# A minibinder against a Dermacoccaceae pentapeptide repeat protein

The starting design is a 65-residue minibinder whose three helices lie against loops of its target, a pentapeptide repeat-containing protein from Dermacoccaceae.

Target: MSEDPTTDTAYDGAGLRALLAEATGPVTLTRCDLQDADLRDADLADVTFVDCALDRVDLRGASLADTVFRGCRMTAADLESVGGLGFRLERCNLFGANLTGAPLARTDLSGCRLTEAVLRGADLRWCVLDGCDLLGADLFDARLEGADLRGAALGPCDLDRLRAMKGALITTGQATAIVEALAGVTVVESP

Starting binder: MTRMRLEDLSPEEREFRERVLEQLADALAAGDEAEYRSIREAAQARYPGLPLSPDEVQRLARRRS

Structure prediction before any mutation:
């Protein structure tokens, strides 16, 4: 087994908190297993998680200032009420994650799988969502002004989802697909 | 797609909905996205527009921990 506590190691919440209490600078955890860890209200500022398993991790109320999750599996992770500027989610699997109220403005979320995620009230203004899968995501009351959705898989869009997308960027192809599905019209070129 | 209103569900539709929500919560807790999607597809085929919000499923899944 690995002797490096920051690589290929399993932690519960208490274990990770103990590791961070001894740290003298930023910490990077690589291929660590933190599934089901209780990290409520934890101070994770300047921690980077690379290729970690964070399924069902409880991060409610955690401080995520400049915290990075890169290539992480975060299915059903709970990030409700997280704080901290500059936290990032890069190429993460966030299937069924709770991101209610998440402060993600100006974040590049490219490549994240957000299927069935709850993004109620999340701040996604000026985000880049290229390569993101938003099928079934709950965007009620989310803010998407300036968000770049041109490369995102949006799934079916009802009126509530369209309202949440106010000010976002979509392609003409996306707009066509949305209107045809919602209204039952056929969009054609001018003769 | 016509949405069914929760208050308008018959007893049969309501019972079916509750079973589906439990199945979705189990699949979510297991991290089984393929099963989760399969359950949603089958439910929508049976009752198009049945209300199965992700928020409700997540609340049920959290109670299992």
């Amino acid at each position: 087994m690995s002797e490096d506590p920051t690589t290929d190691t399993a932690y519960d919440g208490a274990g990770l908190r103990a590791l961070l209490a001894e740290a003298t600078g930023p910490v990077t955890l690589t291929r660590c297993d933190l599934q089901d860890a209780d990290l409520r209200d934890a101070d994770l500022a300047d921690v980077t998680f690379v290729d970690c398993a964070l399924d069902r991790v409880d991060l409610r109320g955690a401080s995520l200032a400049d915290t990075v999750f890169r290539g992480c599996r975060m299915t059903a992770a709970d990030l409700e009420s997280v704080g901290g500027l500059g936290f990032r989610l890069e190429r993460c699997n966030l299937f069924g994650a709770n991101l209610t109220g998440a402060p993600l403005a100006r974040t590049d979320l490219s490549g994240c799988r957000l299927t069935e995620a709850v993004l109620r009230g999340a701040d996604l203004r000026w985000c880049v969502l290229d390569g993101c899968d938003l099928l079934g995501a709950d965007l009620f009351d989310a803010r998407l002004e300036g968000a770049d959705l041109r490369g995102a898989a949006l799934g079916p869009c009802d009126l509530d989802r369209l309202r949440a997308m106010k000010g976002a960027l979509i392609t003409t192809g996306q707009a066509t697909a949305i209107v045809e599905a919602l209204a039952g019209v056929t969009v054609v070129e001018s003769p | 797609m016509t949405r069914m209103r929760l208050e308008d569900l018959s007893p049969e539709e309501r019972e079916f909905r509750e079973r589906v929500l439990e199945q979705l919560a189990d699949a979510l807790a297991a991290g089984d996205e393929a099963e989760y999607r399969s359950i949603r597809e089958a439910a929508q085929a049976r009752y198009p527009g049945l209300p199965l919000s992700p928020d409700e499923v997540q609340r049920l899944a959290r109670r299992r921990s």

On binder helix 1, L28 rests against target A76, F95 and G96, and the A29 backbone hydrogen-bonds to target R56. On helix 2, E33 and Y36 lean on target F95, while E33 and R40 form salt bridges with target R113 and E116, respectively. On helix 3, P54 meets target D138, D55 meets target R120, Q58 lies against target N98 and V118, and R62 pairs with target D78.

The structures and binding effects described here, however plausible, are computed and not measured. Each step makes substitutions in the current lead, the best binder so far, and is compared with it.

## Helix 3 and the helix 1 contact

Step 1 makes E56D in binder helix 3, and computed binding goes up. Neither the glutamate nor the shorter aspartate touches the target consistently, so the contacts do not explain the gain. D56 is carried forward.

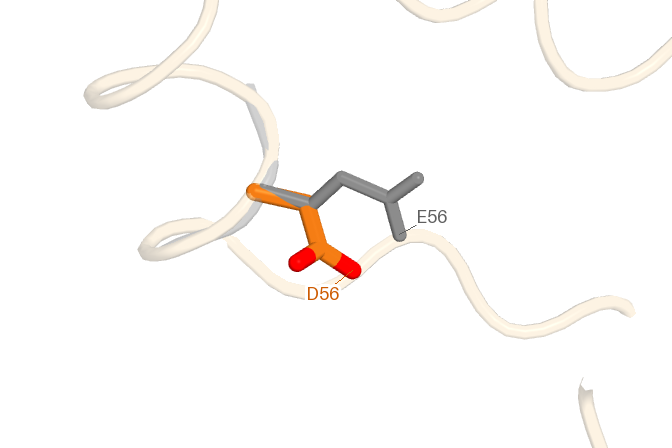
E56D, with no target residue near enough to draw; close-ups show the old side chain in gray, the new one in orange and target residues in blue. The close-ups each come from a single predicted structure, whose polar contacts are dashed; some don't hold up in repeat predictions, and the text doesn't count them.

Step 2, L28I in helix 1, ranks higher and becomes the current lead. Isoleucine covers target A76, F95 and G96 as leucine does, so its branching may simply fit this nonpolar patch better. Elsewhere, binder Y36 gains a hydrogen bond to target E116, binder R40 loses its salt bridge to that residue, and binder Q58 loses a hydrogen bond to the target A97 backbone.

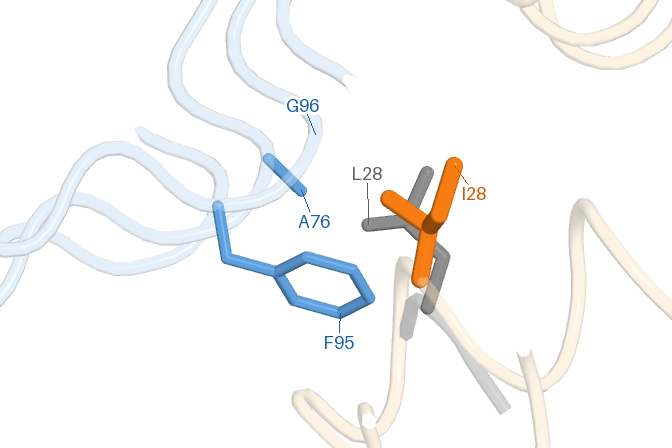
L28I beside target A76, F95 and G96.

With D55E in helix 3, step 3, predicted affinity falls. The salt bridge to target R120 survives, but the longer side chain brings its negative charge near target D138, a likely source of repulsion. D55 stays.

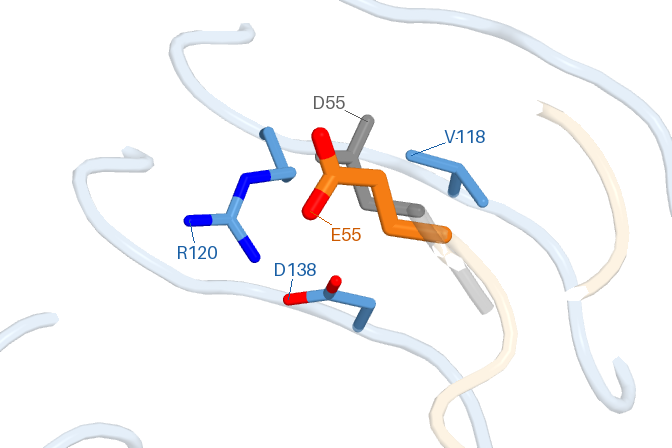
D55E with target V118, R120 and D138.

Step 4 combines R3Y, P54V and R62N, and the result is inferior by the score. Binder loop position 3 loses its salt bridge to target D158. V54 adds target V118 to proline's contacts, while N62 gives up salt bridges with target D78 and E80 and only grazes the surface. The blame cannot be apportioned, and none is kept.

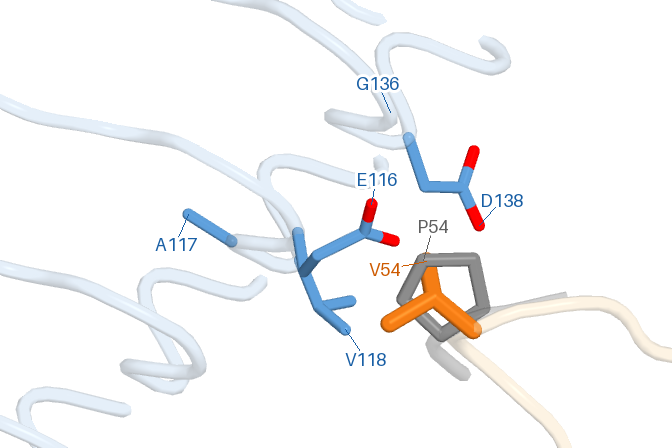
P54V among target E116, V118 and D138.

Step 5 tries P54I alone, and the modelled interface deteriorates. Like valine, isoleucine reaches target V118 as well as E116 and D138, and here binder R62 stops resting against target R60. Proline's compact, rigid ring may seat helix 3 better than a branched side chain does, and P54 remains.

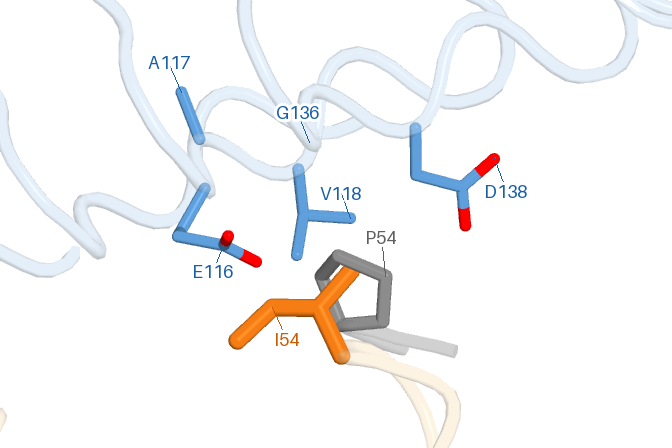
P54I among target E116, V118 and D138.

D55S, in step 6, leaves computed binding about level. Serine trades the salt bridge with target R120 for contact with target V118, which suggests that the charge pair is dispensable. The current lead stands.

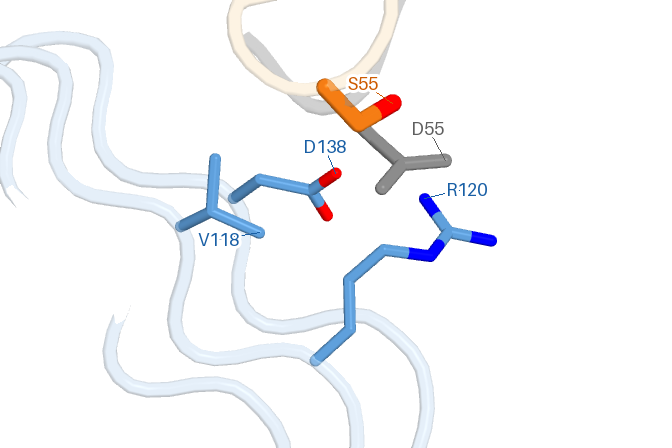
D55S near target V118, R120 and D138.

Step 7 makes D55H, Q58N and R62Q together, ranks about the same and is not adopted. H55 touches target R120 without a salt bridge, and N58 keeps target N98 but loses V118. Q62 replaces the salt bridges to target D78 and E80 with hydrogen bonds. A neutral donor may therefore serve there, although the substitutions could be offsetting one another.

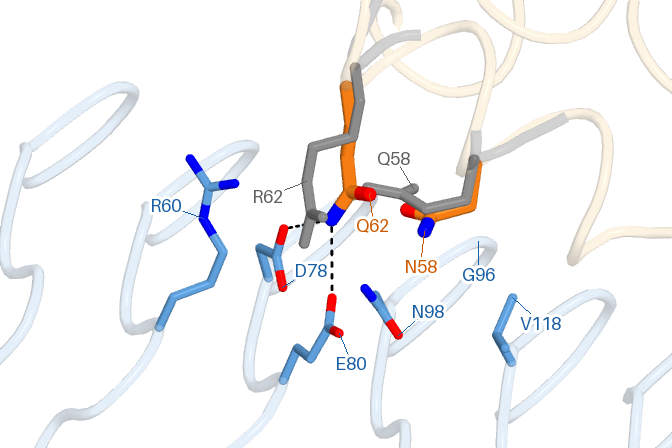
R62Q and Q58N with target R60, D78, E80, N98 and V118.

## Around target F95 and D78

In step 8, Y36R in helix 2 sends predicted affinity sharply down. Tyrosine lies against target F95 and hydrogen-bonds to target E116. Arginine might seem a natural partner for that glutamate, but the variant cannot be placed reliably on the target, so there are no new contacts to interpret. Y36 is retained.

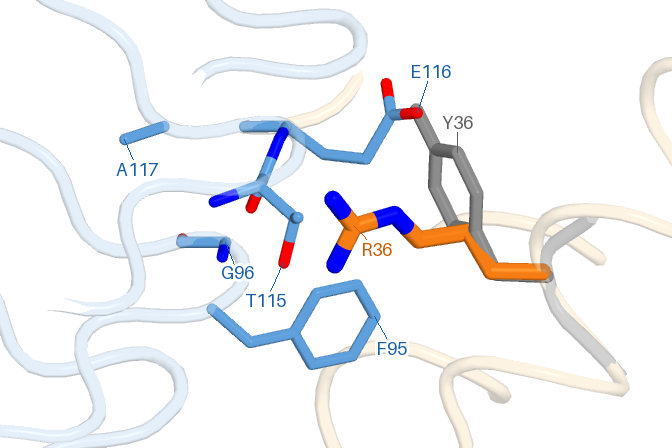
Y36R laid onto the earlier design's pose, with target F95, T115 and E116.

Step 9, R62F in helix 3, ranks far lower and is dropped. The ring settles against target A76, A77, D78 and N98, but the salt bridges to target D78 and E80 vanish, and binder P54 loses touch with target E116. Covering a carboxylate with a nonpolar ring probably costs more than the new packing returns.

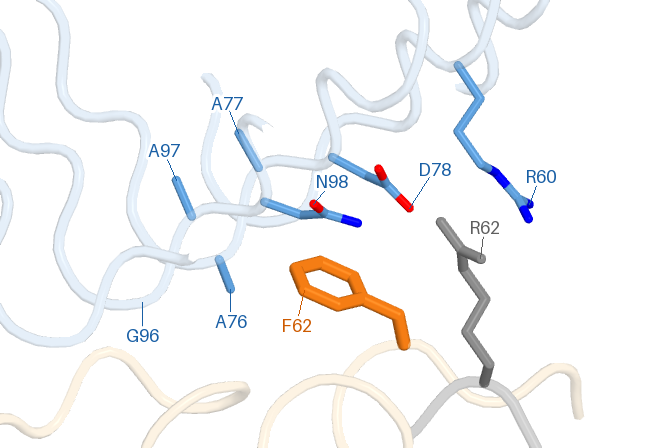
R62F against target A76, A77, D78 and N98.

Step 10 places D32E in the binder loop between helices 1 and 2, with no real change by the score. Either acid only brushes target F95, so the added length appears to have little to act on. D32 stays.

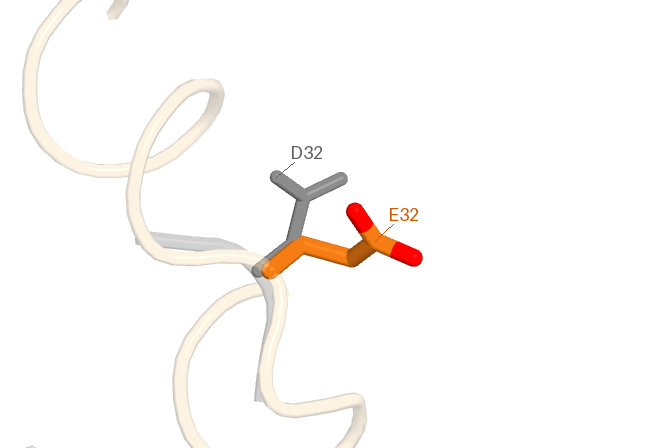
D32E, with no target residue close enough to draw.

Computed binding goes down in step 11 with Y36W. Tryptophan preserves tyrosine's contacts and also reaches target T115, which loses its hydrogen bond with binder E33. Binder R40 regains its salt bridge to target E116, and binder Q58 gains hydrogen bonds to target A97 and N98. Despite these additions, the larger ring may crowd E33, and it is not kept.

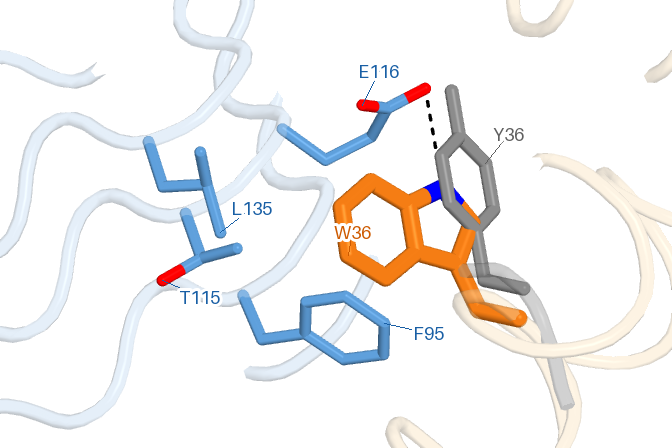
Y36W with target F95, T115, E116 and L135.

Step 12 introduces Q58F in helix 3, and the modelled interface improves. Where glutamine touches target N98 and V118, phenylalanine spreads over target A76, A77, D78, A97 and N98, and binder D55 picks up target V118. The alanine-rich surface plausibly suits a flat ring, which here arrives without sacrificing the salt bridges of binder R62. F58 joins the current lead.

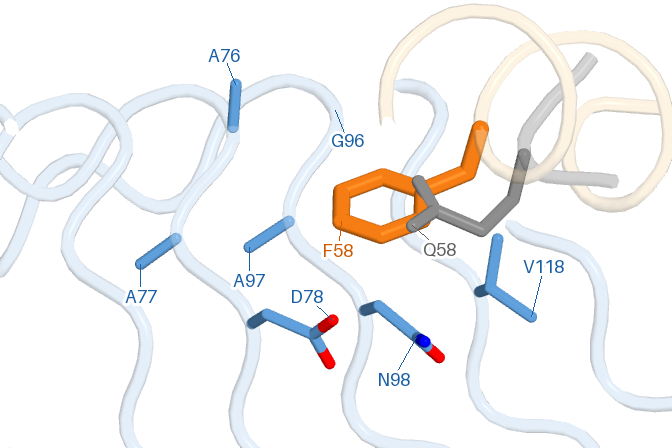
Q58F over target A76, A77, D78, A97 and N98.

## The binder's N-terminal loop and helical face

M4R, step 13, leaves predicted affinity essentially unchanged. Neither side chain at this loop position holds a lasting contact with the target. Neighbouring binder R3 gains a salt bridge to target D158 without evident benefit, and M4 remains.

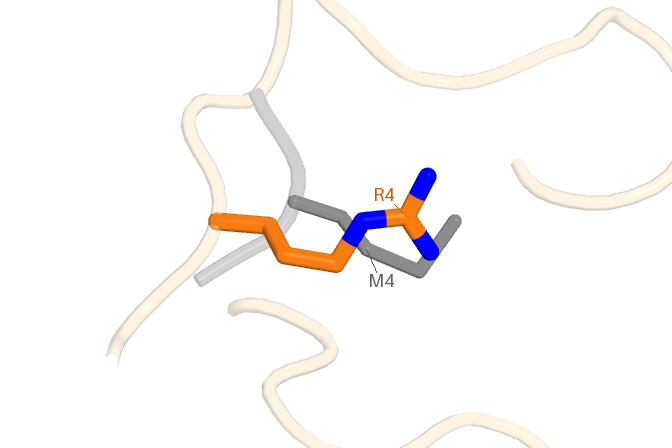
M4R, with no target residue within drawing distance.

Step 14 combines E33R, Y36E and R62H, and is far inferior by the score. No dependable bound arrangement emerges, and the set is discarded. In the current lead's geometry, R33 would face target R113 and E36 would face target E116, both like-charge pairings, while H62 would probably weaken the link to target D78 and E80. Any of these could contribute.

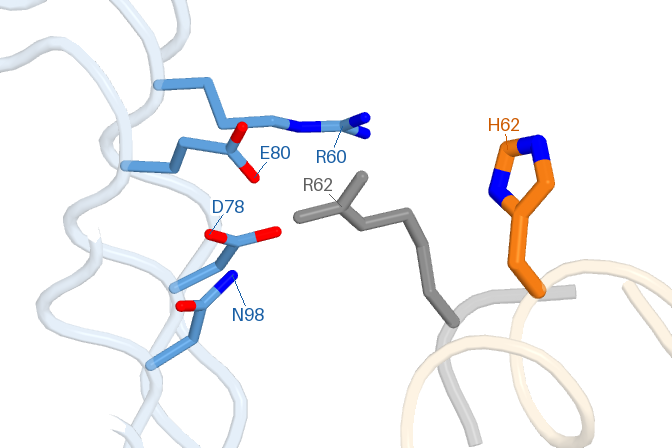
R62H laid onto the earlier design's pose, with target R60, D78, E80 and N98.

R62M ranks lower in step 15. Methionine removes a positive charge from beside target R60, but it only skims target D78 and cannot pair with that residue or target E80. Binder R3 gains its salt bridge to target D158, apparently too little to compensate. R62 stays.

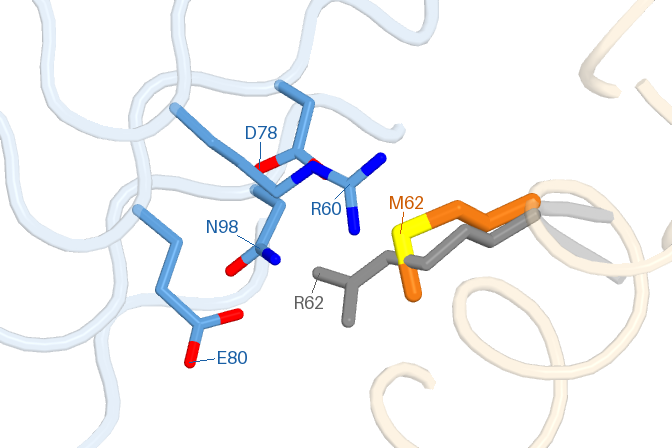
R62M near target R60, D78, E80 and N98.

Step 16 makes I28V and A29F in helix 1 with Y36S in helix 2, and predicted affinity rises. V28 keeps target F95 and G96 but releases target A76. F29 covers that alanine and lies along target R56, preserving the backbone hydrogen bond. S36 still touches target F95 and hydrogen-bonds to target E116. Binder R40 recovers its salt bridge to target E116, while binder F58 loses target A97. Shifting bulk from helix 2 to helix 1 may improve the fit, but no single substitution can be credited. All are carried forward.

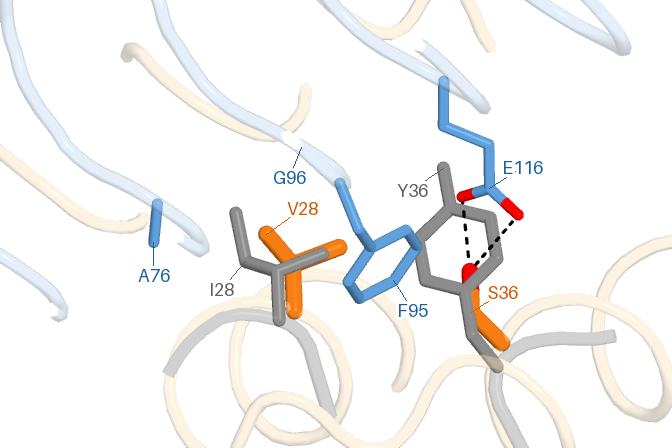
I28V and Y36S with target A76, F95, G96 and E116.

## The whole interface

The design from step 16 is the best overall. It ranks far higher than the start, has a confidently predicted interface, and differs by L28V, A29F, Y36S, E56D and Q58F.

Final binder: MTRMRLEDLSPEEREFRERVLEQLADAVFAGDEAESRSIREAAQARYPGLPLSPDDVFRLARRRS

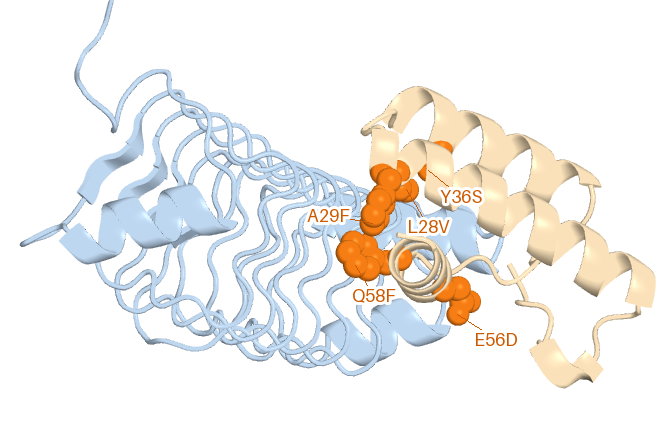
The final complex, with the target pale blue, the binder pale orange and side chains that differ from the start as orange spheres.

The predictions favor nonpolar cover over the target surface around A76, F95 and G96. The binder supplies it with a β-branched residue at 28 and phenylalanine at 58, joined by phenylalanine at 29, which is tested only in combination. On helix 2, the best model pairs binder E33 with target R113 and binder R40 with target E116. Binder position 36 does best with a neutral, hydroxyl-bearing side chain: tyrosine, or serine alongside V28 and F29.

On binder helix 3, the predictions favor proline at 54, a short side chain such as aspartate or serine at 55, and a polar residue at 62 long enough to reach target D78 and E80, with arginine the best supported. They disfavor charge or tryptophan at binder position 36, β-branched residues at 54, glutamate at 55 and nonpolar side chains at 62.